The target is the competence protein ComK from Staphylococcus.

Target sequence: MKCISTHSLLYIQTAFSTNVETYIQYEHYAIHLPCTPEKTLHYLLELHQKSYHNQCMLSKNILNIKKFIPIYINEETILFPVTQKRAPIKYFINARNIIGIHSSIHTTMIVFEDGTTIELNIPYTLVTKKWQESLTVGHIIEKTTFY

Starting minibinder sequence: SLEELASEAKNEEELRELLKEHEDMSASQFIDVVKYMAKKHPEFKNALAEFLALNKKYSKEEKEEVKKVILEEMGIIVELKPKN

None of these binders has been made or tested; all structures and binding effects are predictions.

Consider R16H, which replaces a binder arginine resting against the target's His7. Does it raise, lower, or preserve binding? It lowers predicted binding, so the starting design remains the baseline. The new histidine makes no lasting contact with ComK, probably because it lacks arginine's reach.

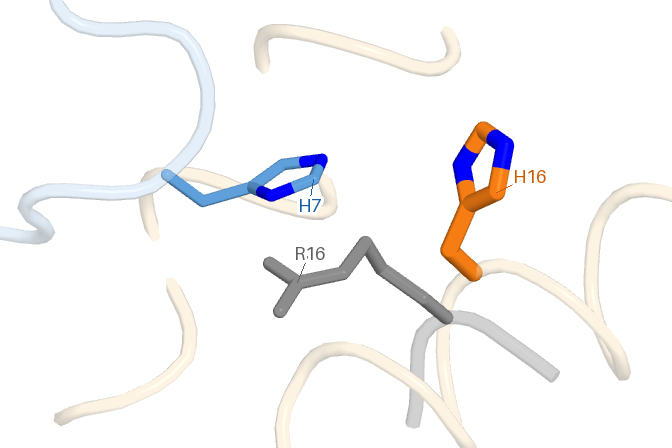
R16H beside target His7, with the old side chain in gray, the new one in orange and the target in blue. Here and below, any dashes link polar atoms that lie close in one sampled model; only those that persist from model to model count as bonds in the text.

Does R16E+N46A+A53G sacrifice binding strength? Binder Arg16 lies against target His7, Asn46 hydrogen-bonds to the target's Ser5 backbone, Tyr26 and Tyr29, and Ala53 meets target His28 and Tyr29. Yes, predicted strength falls sharply, and no reliable binding arrangement emerges. Losing the asparagine's hydrogen bonds is a plausible cause, though any of the three substitutions could contribute.

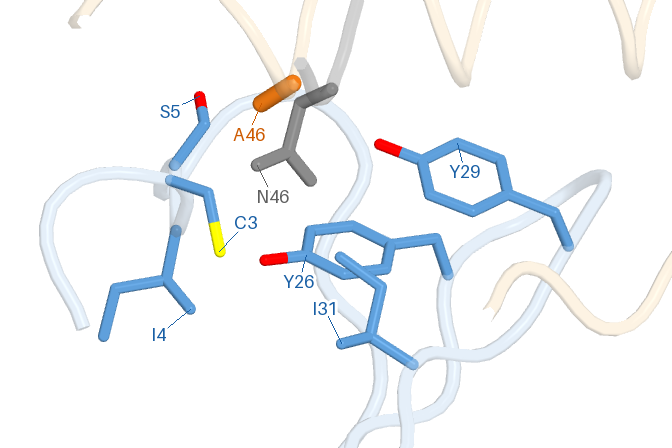
N46A among target Cys3, Ile4, Ser5, Tyr26, Tyr29 and Ile31.

E43Q+N46Y: keep or toss? Binder Glu43 sits in a loop against target Cys3, while Asn46 makes its hydrogen bonds from helix 4. Toss; modelled binding worsens. The glutamine only grazes Cys3. The tyrosine bonds to the Cys3 backbone and spreads across target Cys3, Ile4, Ser5, Tyr29 and Ile31, but this broader contact apparently cannot replace the original interactions.

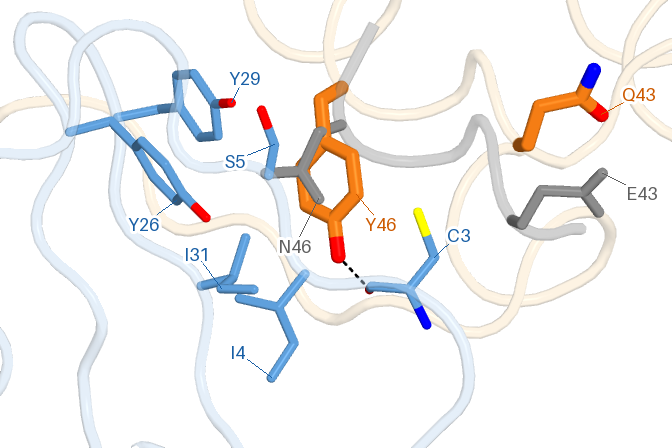
E43Q+N46Y with target Cys3, Ile4, Ser5, Tyr26, Tyr29 and Ile31.

Would you expect A49I, which enlarges a helix 4 alanine touching target Tyr29, to destabilise the complex? No, the complex is predicted to be more stable, and this candidate becomes the baseline. Isoleucine meets the same tyrosine, and its larger nonpolar side chain probably covers the ring better.

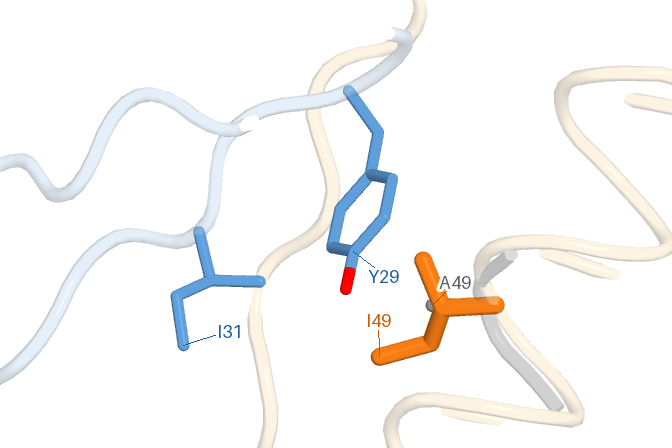
A49I beside target Tyr29 and Ile31.

Consider K45P+E50M, both in helix 4. Binder Lys45 touches target Lys2 and Cys3 and bonds to the latter's backbone, while Glu50 leans on target Tyr29. Does binding rise, fall, or hold? It is predicted to rise, and both substitutions join the baseline. The proline still touches Cys3, and the methionine reaches target His7 as well as Tyr29. An uncharged, flexible chain may suit those rings better than glutamate, although neither substitution is tried alone.

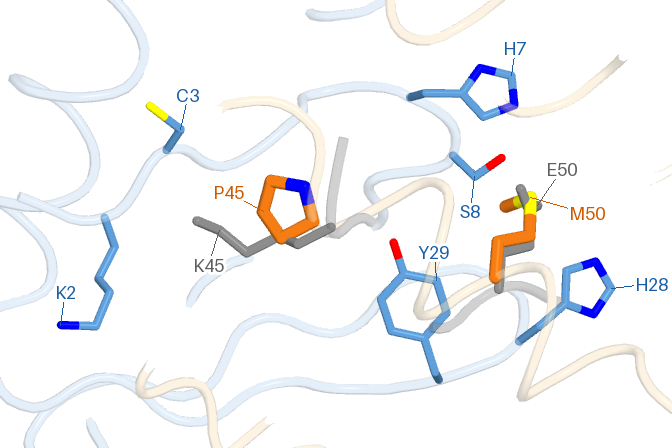
K45P+E50M with target Lys2, Cys3, His7, Ser8, His28 and Tyr29.

Does E3P+M74R cost binding strength? Binder Glu3, in helix 1, has no stable contact with ComK, and Met74, in helix 5, just brushes target Lys2. Yes, computed strength drops. Neither new residue engages the target, so the contacts explain little. Proline might disturb its helix, or arginine might be repelled by the lysine.

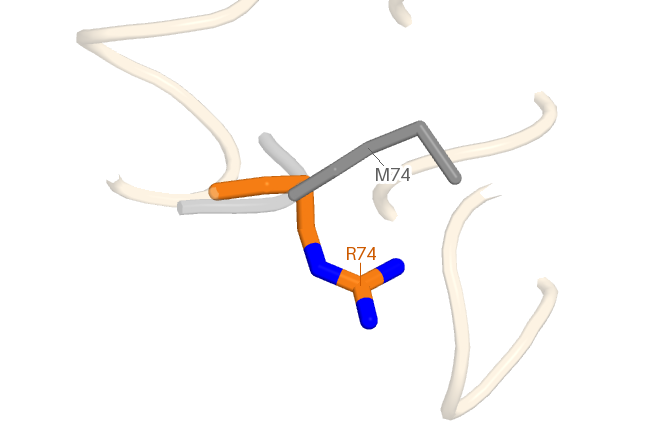
M74R, with no target residue near enough to draw.

Is P42D+V78A+E79D one to keep or toss? Binder Pro42 grazes target Cys3. On the binder's strand, Val78 grazes target Ala30, while Glu79 pairs backbones with Ala30 and hydrogen-bonds to target His32. Keep; predicted binding improves, and all three enter the baseline.

Binder Asp42 now settles against Cys3, Ala78 stays marginal, and Asp79 retains the backbone pairing without the His32 bond. Binder His41 and Glu43 gain backbone hydrogen bonds to target Met1, though some packing is lost elsewhere. A better fit between this loop and ComK's N-terminus may explain the gain, but no single substitution can be credited.

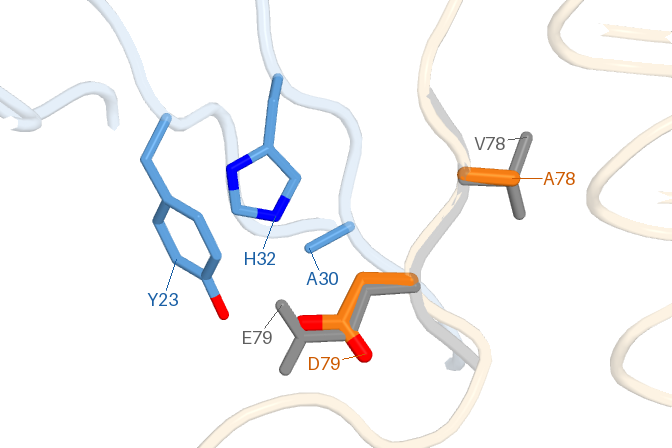
V78A+E79D with target Tyr23, Ala30 and His32.

Would you expect E12R+P45L to destabilise the complex? Binder Glu12, in helix 2, hydrogen-bonds to target Ser5, and Pro45 now only skims target Cys3 and Ile4. Yes, the predicted destabilisation is large, and the binder cannot be placed with confidence. Arginine reverses the charge and cannot accept a hydrogen bond as glutamate does, which may matter, as may losing proline's rigidity.

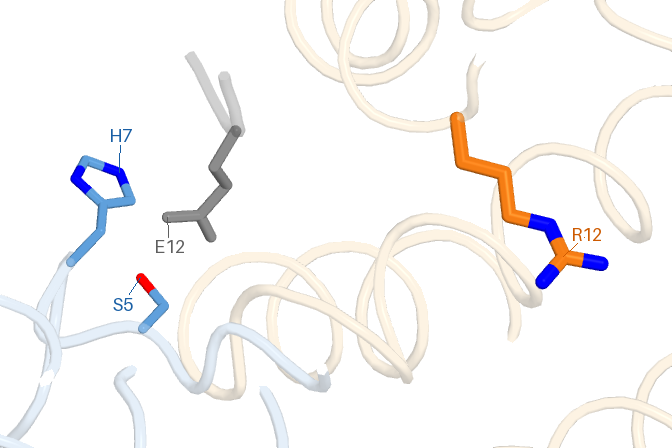
E12R overlaid on the baseline pose, near target Ser5 and His7.

Consider E12D+D42Y+I77E. Binder Glu12 bonds to target Ser5, Asp42 rests on target Cys3, and Ile77 lies against target His32 and pairs with its backbone. Is binding raised, lowered, or preserved? It is greatly lowered in the prediction. The new glutamate preserves the His32 contacts, but the shorter aspartate loses Ser5 and the tyrosine leaves Cys3. The binder loop also loses its backbone bonds to target Met1 and Cys3, suggesting that much of the damage lies along ComK's N-terminus.

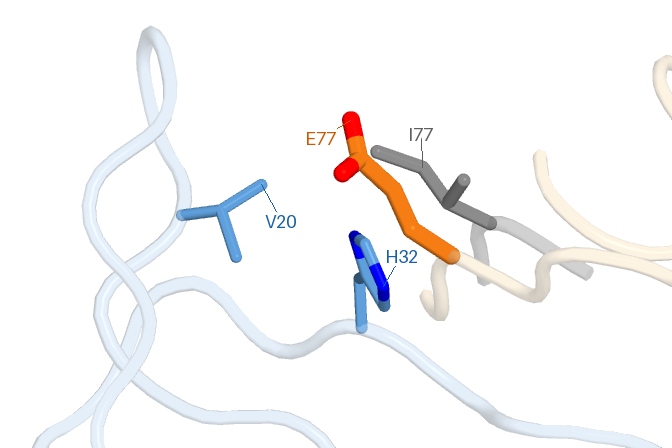
I77E beside target Val20 and His32.

Does D42E+P82M sacrifice binding strength? Binder Asp42 contacts target Cys3, and Pro82, in the tail beyond the strand, nestles against target His28 and Tyr29. Yes, a great deal of predicted strength is lost. With no dependable pose to inspect, the cause is uncertain, though one or both sites may need a compact residue.

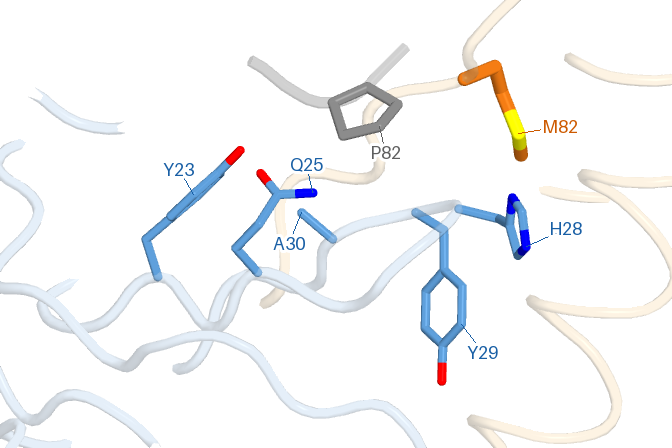
P82M overlaid on the baseline pose, with target Tyr23, Gln25, His28, Tyr29 and Ala30.

L54Q changes a helix 4 leucine lying against target His28: keep or toss? Toss; modelled binding is much worse. Glutamine still touches His28 and even adds a hydrogen bond, but the binder shifts and its loop loses contacts with target Met1 and Cys3. Leucine's nonpolar fit seems to help position the whole binder.

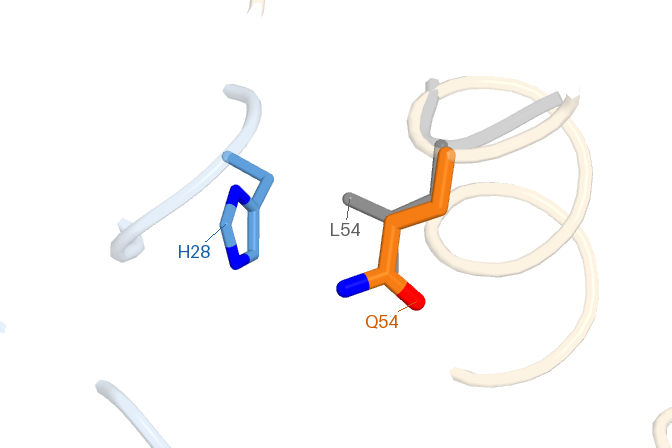
L54Q beside target His28.

Should D42P+M50E+D79E, which restores three starting residues, destabilise the complex? In the baseline, these positions contact target Cys3, Tyr29 and Ala30, respectively. Yes, the complex is predicted to be far less stable. Binder Glu50 still meets Tyr29 and Glu79 regains its bond to target His32, but Pro42 is disengaged, the pose moves and the bonds to target Met1 vanish. The His32 bond appears to be poor compensation.

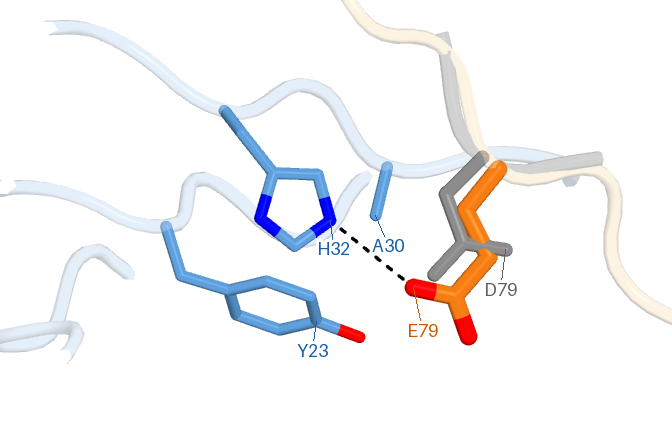
D79E with target Tyr23, Ala30 and His32.

Consider P82Y, at the binder proline that sits against target His28 and Tyr29. Does binding go up, go down, or stay level? Predicted binding goes down. The tyrosine finds no steady partner, and the binder loop loses contacts with target Met1 and Cys3. Proline's small, rigid ring may hold the tail in place, which would also fit the earlier methionine candidate.

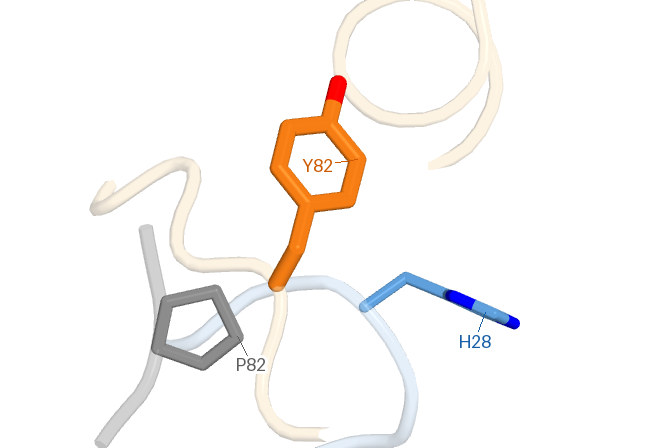
P82Y near target His28, with the old binder overlaid on the new pose.

Does E12D+A53S+I76V give up binding strength? Binder Glu12 bonds to target Ser5, Ala53 lightly brushes target His28 and Tyr29, and Ile76, just before the strand, contacts target Lys2 and Ile31. Yes, computed strength falls steeply, leaving no trustworthy pose. Both candidates containing E12D fare badly, hinting that glutamate's length matters, but each carries other substitutions too.

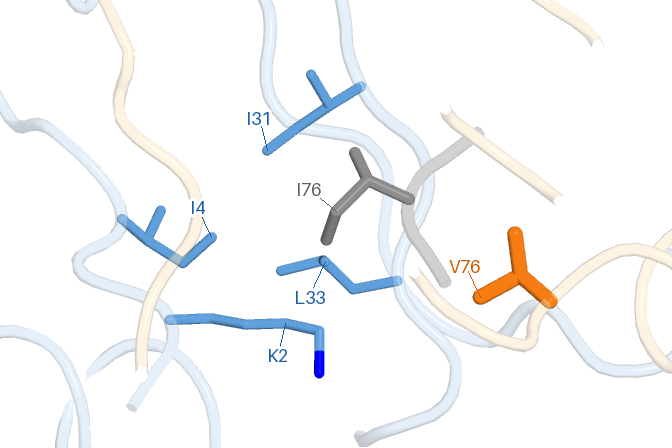
I76V overlaid on the baseline pose, with target Lys2, Ile4, Ile31 and Leu33.

N46G: keep or toss? This binder asparagine hydrogen-bonds to the target's Ser5 backbone, Tyr26 and Tyr29. Toss; predicted binding is far weaker. Glycine makes none of those bonds, and the neighbouring loop loses its bonds to target Met1. Because this substitution comes alone, it is the clearest evidence that the asparagine acts as an anchor, although glycine may also loosen the helix.

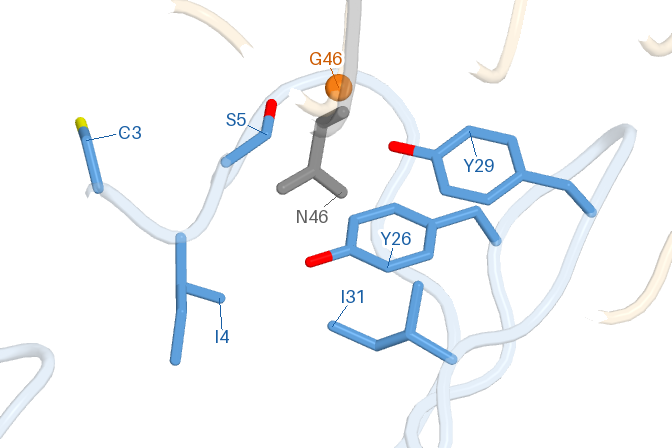
N46G among target Cys3, Ile4, Ser5, Tyr26, Tyr29 and Ile31.

Would you expect N46V+G75Y+A78I to destabilise the complex? Besides the bonded Asn46, it replaces binder Gly75 and Ala78, which graze target Lys2 and Ala30, respectively. Yes, modelled stability drops severely. Valine touches target Cys3 and Ser5 without hydrogen bonds, tyrosine finds no lasting contact, and isoleucine only skims the target's strand. The binder shifts, and its Glu12 and Arg16 lose their partners. The missing asparagine amide is again a likely contributor.

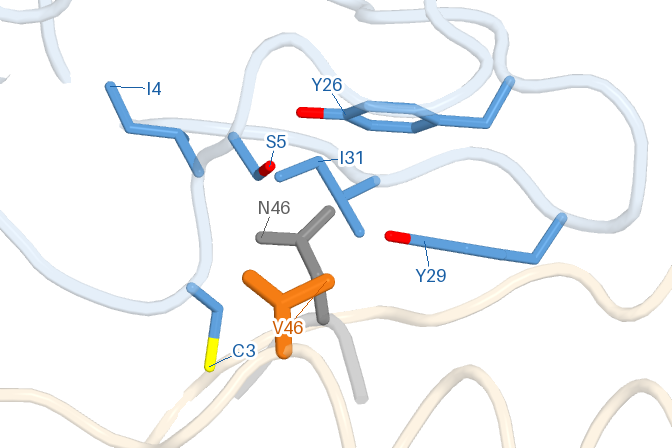
N46V among target Cys3, Ile4, Ser5, Tyr26, Tyr29 and Ile31.

The best design overall carries P42D+K45P+A49I+E50M+V78A+E79D. It is predicted to bind far better than the starting design, with a confidently modelled interface.

Final sequence: SLEELASEAKNEEELRELLKEHEDMSASQFIDVVKYMAKKHDEFPNALIMFLALNKKYSKEEKEEVKKVILEEMGIIADLKPKN

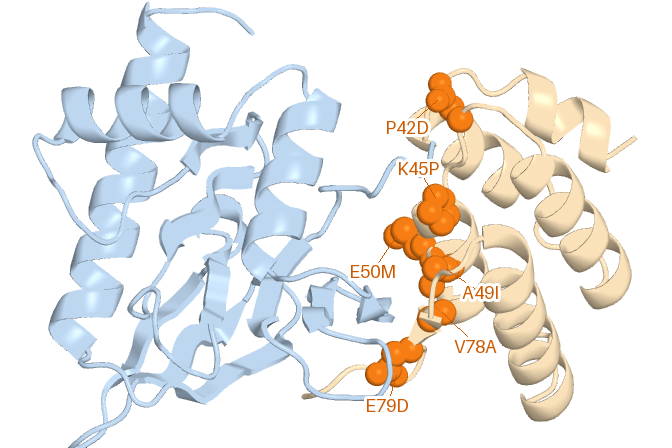
The final complex, with ComK in pale blue, the binder in pale orange and the substituted side chains as orange spheres.

What does ComK want from a binder? The predictions favor precise polar contacts around target Ser5. Binder Asn46 links that residue's backbone with target Tyr26 and Tyr29, while the long side chains of binder Glu12 and Arg16 reach target Ser5 and His7. Against the rings of target His28 and Tyr29, they favor nonpolar residues: binder Ile49, Met50, Leu54 and a compact Pro82.

Backbone pairing supplies much of the rest. Binder Ile77 and Asp79 pair with target His32 and Ala30, and the binder loop from His41 to Glu43 follows target Met1 to Cys3, faring best in a design with aspartate at position 42. The predictions argue against replacing binder Asn46, shortening Arg16, putting a polar residue like glutamine at 54 or a bulky one at 82, and, less certainly, altering Glu12. An extra hydrogen bond or a broader contact is unlikely to help if it disturbs these anchors.